Mutating a minibinder against a bacterial Rrf2 family regulator

The target is a bacterial Rrf2 family transcriptional regulator: MQLTSGADYGLRGLLYLAGQPLGRLVVAAEIAEAEEMPEYFFSKIFQHLAKAGIVNSVRGSSGGFSLARPSNEITVLEAIEAIEGPINMGKCVIAPESCKKSDTCPFHKFLKEGKDSLSSVLGKYTLADALRYSQSLEHRTDA

The starting binder is: MERRLEGLSERDFREMADRALRDIAALLRYYPEDDPRAVALRRIAAELREVLRRGFEEENAERLLRLAWRVDKMQREHRAERAA

Predicted starting complex, target first:
Amino acid sequence: MQLTSGADYGLRGLLYLAGQPLGRLVVAAEIAEAEEMPEYFFSKIFQHLAKAGIVNSVRGSSGGFSLARPSNEITVLEAIEAIEGPINMGKCVIAPESCKKSDTCPFHKFLKEGKDSLSSVLGKYTLADALRYSQSLEHRTDA
Amino acid sequence: MERRLEGLSERDFREMADRALRDIAALLRYYPEDDPRAVALRRIAAELREVLRRGFEEENAERLLRLAWRVDKMQREHRAERAA
């Protein structure tokens, strides 16, 4: 499994928001410049996150984005799935009807177990955990 | 279920490319033909048109993001230059 650039940068944008006071509205341009991405791209990704209840989106000249819940209540798993959809280990796992051999494929069981394990791990960590770890790395060494 | 590549729908993909091309056209009005910025912008525009021609595929979505960022950066630098 490989995260797309969209998921990678979406998570970085969420981490940026997690470092802000809860409820602070941050315009897309601020996040886009900090993460070196097109502003339009961040706006589209964050619209998906807003639809999933992860961020608030406020329109207008004084608008922007903020976390919709405290960072310790937003899992890494739900953030990834809001951007990319359900974690995908193969068509047989996420859409069995699209695989002509899904009922008889012995590898379906193994791939599903893999997906469930990955989801379990990513569901244990929150944006607050990611923020604390990121800050810990910044203070360990100068390198 | 709507297909997404790099978090973008096909509509988002085409809209982003079209917006980048319009931004290039606007920027090119400010630079002489031989200006390195104008040369770079024309090259980016050619690449964006090729991305649109090849269609909504994974490698094209990634390429679109990089090209759009370059245009966005140049536009921001232009606005900052004029505001100073």
């Amino acid at each position: 499994m490989q995260l797309t650039s969209g998921a990678d940068y979406g998570l970085r944008g969420l981490l940026y928001l997690a470092g802000q006071p809860l409820g602070r509205l941050v315009v897309a341009a601020e996040i886009a410049e900090a993460e070196e991405m097109p502003e339009y791209f961040f706006s589209k990704i964050f619209q998906h996150l807003a639809k999933a209840g992860i961020v608030n989106s406020v329109r207008g000249s004084s608008g922007g984005f903020s976390l919709a819940r405290p960072s310790n209540e937003i899992t890494v798993l739900e953030a990834i799935e809001a951007i990319e959809g359900p974690i995908n280990m193969g068509k047989c796992v996420i859409a069995p009807e699209s695989c002509k051999k899904s009922d008889t494929c012995p590898f379906h069981k193994f791939l599903k177990e893999g997906k469930d394990s990955l989801s379990s791990v990513l569901g244990k960590y929150t944006l607050a955990d990611a923020l604390r770890y990121s800050q810990s790395l910044e203070h360990r060494t100068d390198a | 279920m709507e297909r997404r590549l790099e978090g973008l729908s096909e509509r988002d993909f085409r809209e982003m490319a079209d917006r980048a091309l319009r931004d290039i056209a606007a920027l090119l009005r400010y630079y002489p033909e031989d200006d390195p910025r104008a040369v770079a912008l024309r090259r980016i525009a050619a690449e964006l048109r090729e991305v649109l021609r090849r269609g909504f595929e994974e490698e094209n979505a990634e390429r679109l993001l990089r090209l759009a960022w370059r245009v966005d950066k140049m536009q921001r630098e232009h606005r900052a230059e004029r505001a100073a």

All structures and changes in binding described here come from prediction, not measurement.

What happens when the binder takes R4K, E6A, D12N and R76A together? Arg4 and Glu6 lie in its opening loop, Asp12 in helix 1 and Arg76 in helix 3. Their contacts are unknown, as the starting design cannot be placed reliably on the target. The mutant is computed to be about neutral and is equally hard to place, so the start remains the working design.

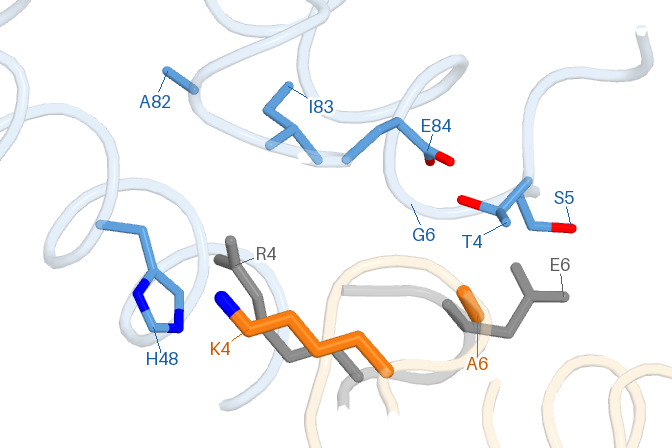
E6A and R4K near the target's Thr4, Ser5, Gly6 and His48, with old side chains in gray, new ones in orange and target residues in blue. Throughout, dashed lines are the polar contacts of just the one model drawn; the description keeps to bonds found in a majority of the models.

What does D12E do alone? It lengthens the binder's Asp12, which has no established partner, by one carbon. The mutation is predicted to stabilize the complex and enters the working design. A clear pose emerges, with Glu12 resting against the target's Lys44 and hydrogen bonding to His48. The extra reach probably brings the carboxylate to this pair.

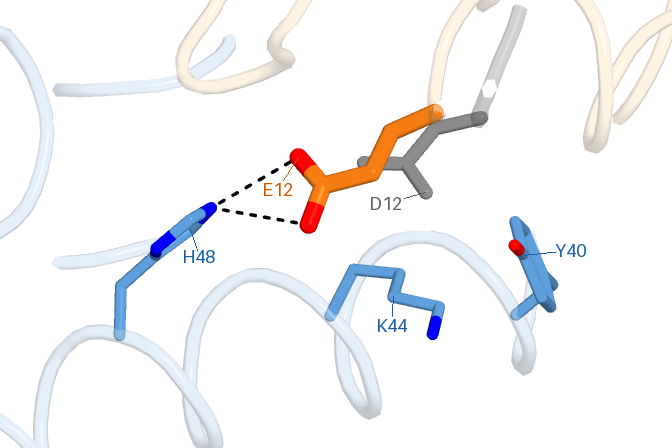
D12E with the target's Tyr40, Lys44 and His48.

How does D72F fare? Asp72, in binder helix 3, touches the target's Pro38 and hydrogen bonds to the backbone of Glu39. The mutation is computed to be unfavorable and is dropped. The pose becomes uncertain, perhaps because the ring finds no room among its present neighbors.

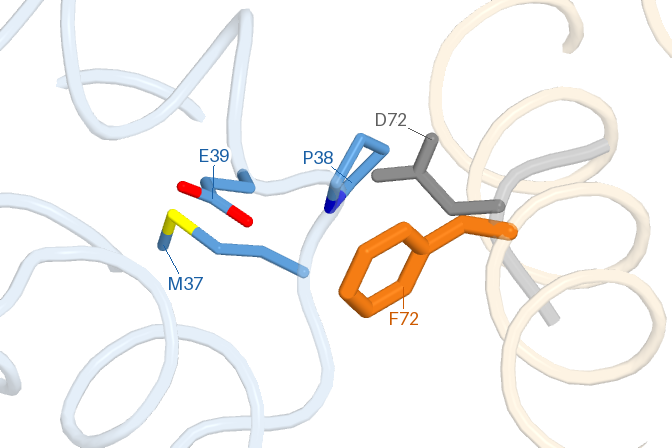
D72F with the target's Met37, Pro38 and Glu39.

What about shortening the binder's Glu15 with E15D? This helix 1 residue hydrogen bonds to the target's Tyr40. Predicted stability is essentially unchanged, and Glu15 stays. Aspartate lies against Tyr40 without the hydrogen bond, suggesting that the bond contributes little.

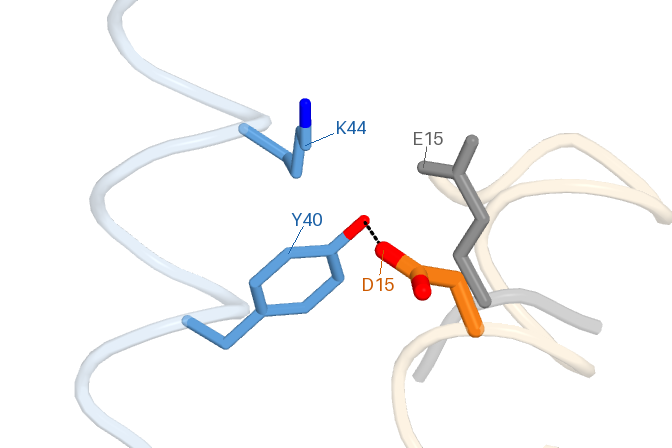
E15D with the target's Tyr40 and Lys44.

And E15F at the same position? Here an aromatic ring replaces the acid that bonds to the target's Tyr40. This is predicted to destabilize the complex, and no dependable pose remains. Since aspartate is tolerated, the likely problem is bulk or the loss of negative charge near the target's Lys44.

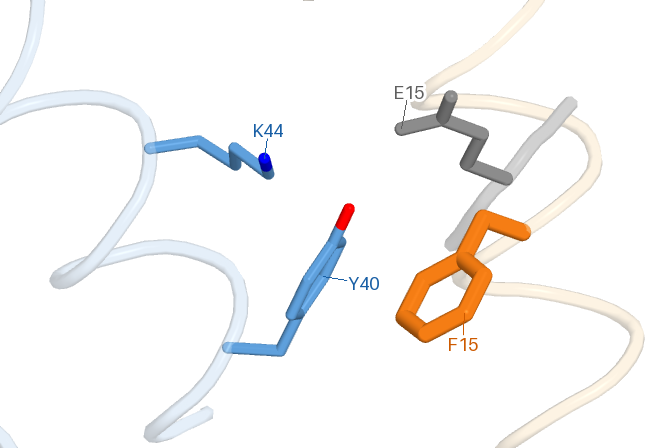
E15F with the target's Tyr40 and Lys44.

What comes of combining E6K, L8F, E15D and L65A? The binder's Glu6 touches the target's Thr4 and bonds to the backbone of Ser5 and Gly6, while Glu15 bonds to Tyr40. Binder Leu8 and Leu65 both meet the target's Phe41, and Leu65 also meets Met37. The set is computed to be strongly unfavorable, and the mutant cannot be placed. E15D is harmless alone, so suspicion falls on the charge reversal and the reshaped hydrophobic contacts, which cannot be separated.

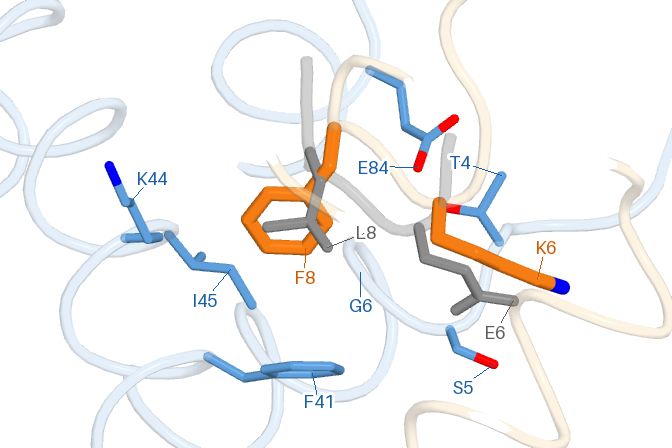
E6K and L8F with the target's Thr4, Ser5, Gly6 and Phe41.

Where does L8M lead? Leu8, in the binder's opening loop, leans on the target's Phe41. The mutation is predicted to destabilize the complex, leaving its arrangement unclear. Methionine is also hydrophobic, so leucine's branched, less flexible shape may be what suits this spot.

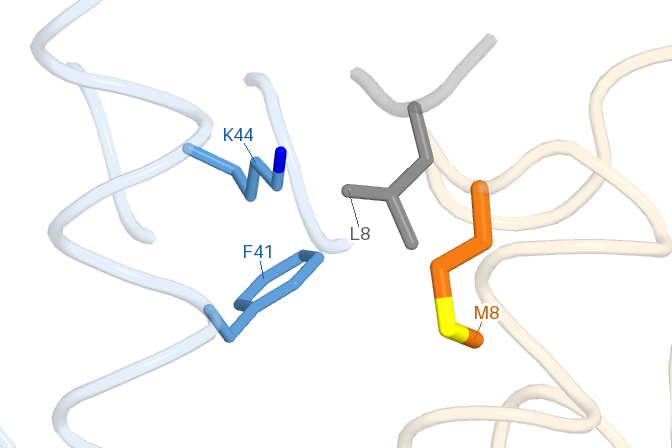
L8M with the target's Phe41 and Lys44.

How do E6Q, M16L, Y30H and W69S act together? The binder's Glu6 holds the target's Thr4 to Gly6 stretch, and Met16 covers Pro38, Tyr40 and Phe41. Binder Tyr30 has no lasting contact, while Trp69 lies across the target's Glu36, Met37 and Pro38. The combination is computed to be favorable, and all four join the working design.

Gln6 keeps the Thr4 contact and the bond to Gly6, Leu16 keeps Pro38 and Tyr40, and His30 stays off the interface. Ser69 only grazes tryptophan's former partners, while the binder's Arg76 gains a hydrogen bond to the backbone of the target's Ala32. Removing the large ring may let helix 3 settle differently, but no single mutation can be credited.

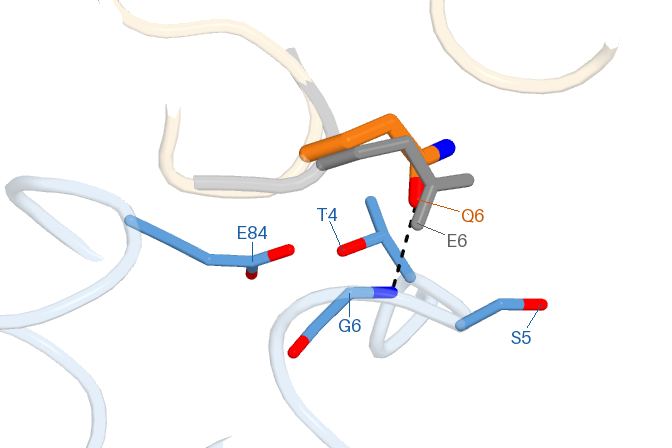
E6Q with the target's Thr4, Ser5 and Gly6.

What is the effect of R4H? The binder's Arg4 lies against the target's His48 and hydrogen bonds to the backbone of Ala82 and Ile83. The mutation is computed to be unfavorable. Histidine still touches His48 but loses both backbone bonds, probably for lack of reach. New contacts from binder helix 3 to the target's Glu33, Glu36 and Met37 do not compensate.

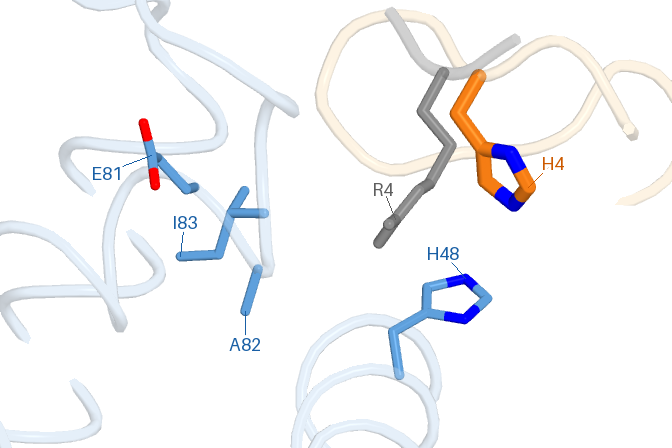
R4H with the target's His48, Ala82 and Ile83.

What if D72N removes the charge from the binder's Asp72? In the working design this residue sits against the target's Pro38. The complex is predicted to be about as stable as before, so aspartate stays. Asparagine keeps that contact, although binder Arg76 loses its bond to Ala32. The charge at position 72 seems to matter little.

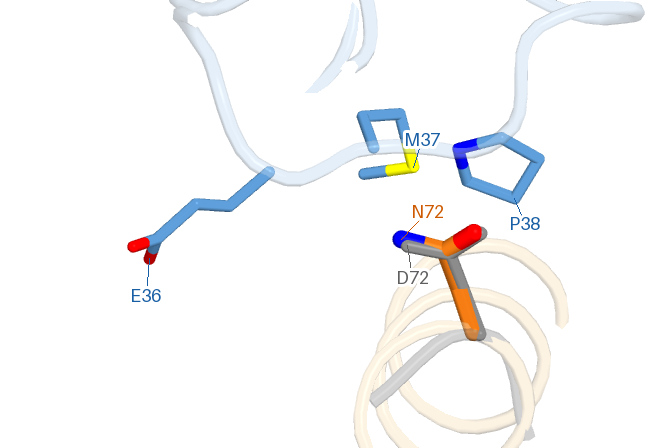
D72N with the target's Glu36, Met37 and Pro38.

How does the complex respond to E62T? Glu62, in binder helix 3, only brushes the target's Ser5. The mutation is predicted to destabilize the complex. Threonine makes no lasting contact, and binder Arg76 loses a salt bridge to the target's Glu33. So faint an original contact hardly explains the result, but threonine suits helices poorly and may disturb this one.

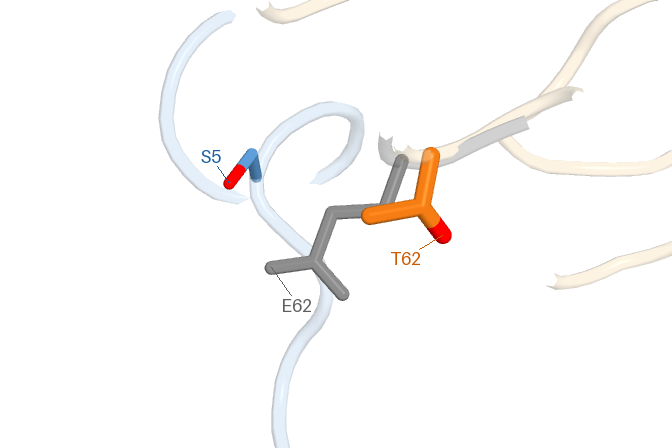
E62T with the target's Ser5.

What follows from E2D, G7K, E62D and R79P? The binder's Glu2 and Arg79 have no regular partners, Glu62 skims the target's Ser5, and the backbone of Gly7 hydrogen bonds to the target's His48. The computed effect is strongly unfavorable, with no trustworthy pose. Lysine may crowd the loop and proline may disrupt helix 3, though neither is tested alone.

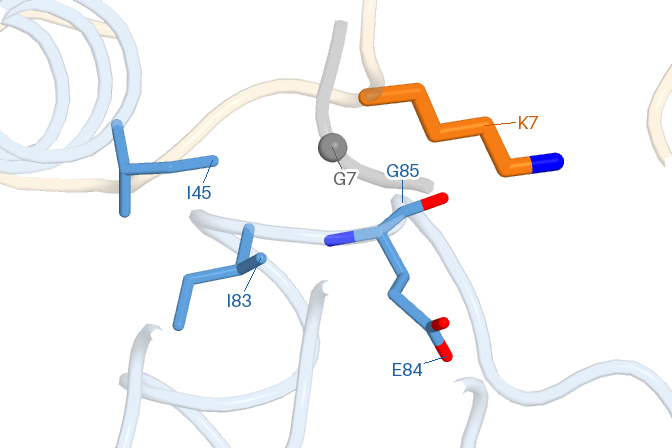
G7K, overlaid on the earlier design's pose, with the target's Ile45, Ile83, Glu84 and Gly85.

What does R4Q bring? It puts a neutral amide in place of the binder arginine that contacts the target's His48, Ala82 and Ile83. This is predicted to destabilize the complex greatly, and the pose is lost. Taken with R4H, it suggests that arginine's long, charged side chain is needed to reach the backbone carbonyls at this helix end.

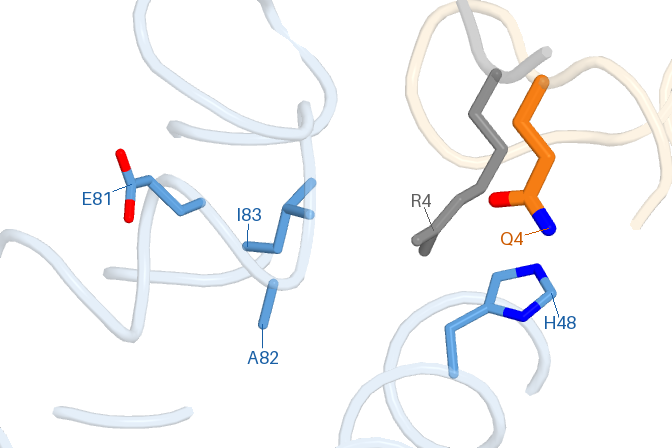
R4Q with the target's His48, Ala82 and Ile83.

What does D72F do in the current working design? The binder's Asp72 still touches only the target's Pro38. This time the mutation is computed to be strongly favorable, and it is carried forward. Phe72 spreads over the target's Ala32, Glu33, Glu36, Met37 and Pro38. Binder Lys73 gains a salt bridge to Glu36, while Arg76 trades its Ala32 bond and Glu33 salt bridge for a bond to the Glu33 backbone.

The ring probably buries nonpolar surface that aspartate and asparagine cannot cover. W69S may have cleared the space, since Trp69 lay on three of the same target residues during the first attempt, but three other mutations arrived with it.

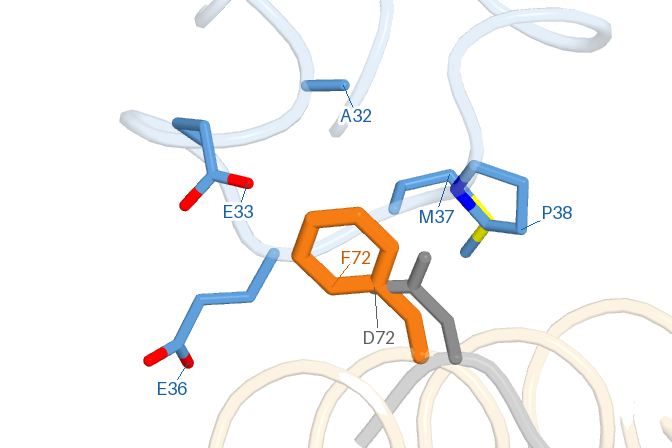
D72F with the target's Ala32, Glu33, Glu36, Met37 and Pro38.

What results from R4D, L8I, E15D and R76E? The binder's Arg4 holds the target's His48, Ala82 and Ile83, Leu8 meets Phe41, and Glu15 meets Tyr40. Binder Arg76 bonds to the Glu33 backbone and forms a salt bridge with Glu36. A large destabilization is predicted, and the binder can no longer be positioned. Both charge reversals are plausible causes, since one removes the Arg4 anchor and the other puts an acid beside target acids.

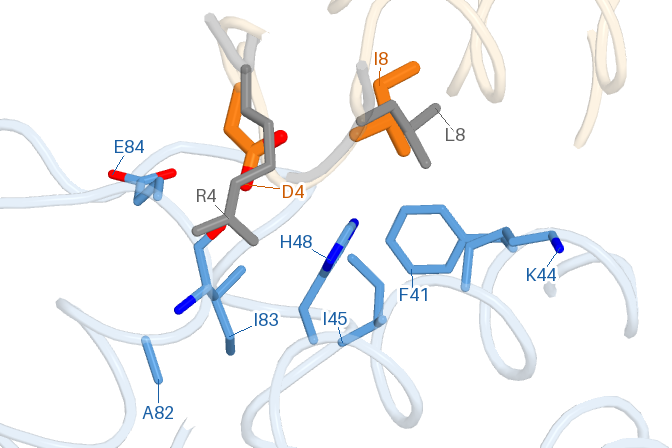
R4D and L8I, overlaid on the earlier design's pose, with the target's Phe41, His48, Ala82 and Ile83.

What about E57T? Glu57 sits in the binder loop before helix 3 and has no persistent target contact. The mutation is computed to be roughly neutral and is not kept. Threonine also stays clear of the target, which probably explains the indifference.

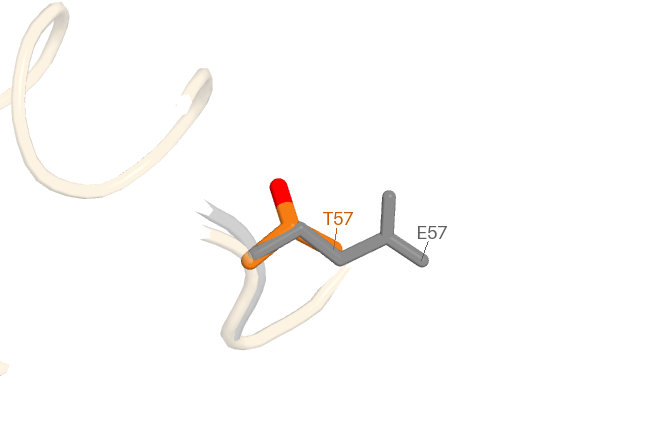
E57T, with no target residue near enough to draw.

How does a mutant with E12A, E58R, F72W and R76Q compare? The binder's Glu12 engages the target's Lys44 and His48, and Glu58 lightly touches Thr4. Binder Phe72 covers the patch from Ala32 to Pro38, with Arg76 holding Glu33 and Glu36. The set is computed to be highly unfavorable and yields no reliable pose. Alanine and glutamine give up charged contacts and tryptophan may be too large, but their shares are unknown.

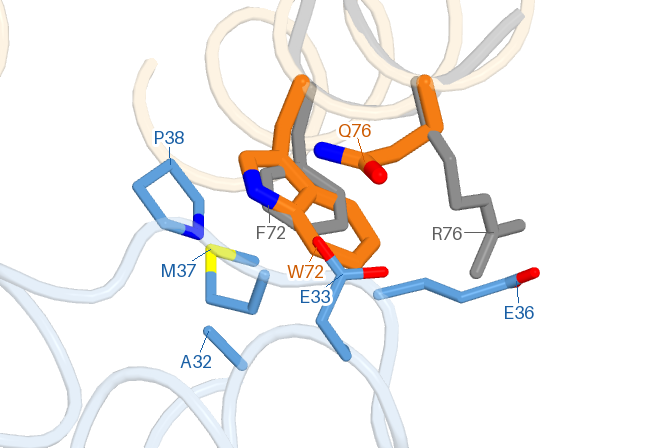
F72W and R76Q, overlaid on the earlier design's pose, with the target's Ala32, Glu33, Glu36, Met37 and Pro38.

What does V51I change? Val51, in binder helix 2, makes no sustained contact with the target. Predicted stability stays about the same, and valine is retained. Isoleucine is likewise off the interface, where an extra carbon seems easy to accommodate.

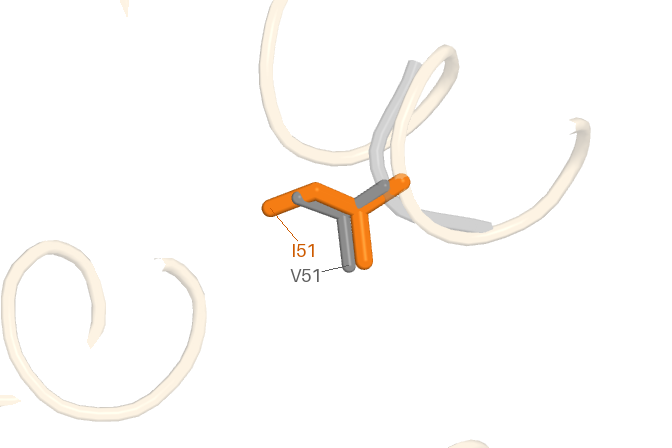
V51I, with no target residue within drawing range.

The best design overall carries E6Q, D12E, M16L, Y30H, W69S and D72F, and is predicted to form a far more stable complex than the start, with a well-defined interface. Its sequence is: MERRLQGLSEREFRELADRALRDIAALLRHYPEDDPRAVALRRIAAELREVLRRGFEEENAERLLRLASRVFKMQREHRAERAA

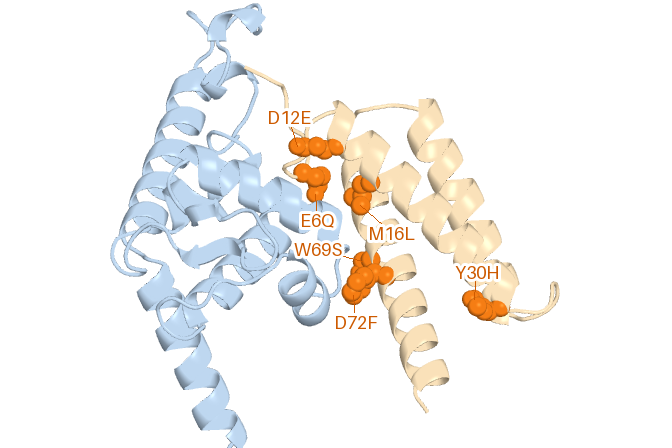
The final complex, with the target in pale blue, the binder in pale orange and side chains that differ from the start as orange spheres.

Around the target's His48, the predictions favor a binder with arginine at position 4, reaching the backbone of Ala82 and Ile83, and glutamate at 12, reaching Lys44 and His48. They favor leucine at binder position 8 against Phe41, and either acid at 15 beside Tyr40. Binder Leu16 and Leu65 complete the hydrophobic face, while Gln6, Gly7 and Glu62 add hydrogen bonds, though only Glu62 among these is tested alone.

On the target's patch from Ala32 to Pro38, the predictions favor phenylalanine at binder position 72, apparently provided that position 69 is small. The binder's Lys73, Arg76 and Arg79 supply positive charge to the target's Glu33 and Glu36. The predictions argue against shortening or neutralizing Arg4, and against methionine at 8, phenylalanine at 15 and threonine at 62. Acids facing the target's glutamates and proline in helix 3 also look risky, though that evidence comes only from combined mutations.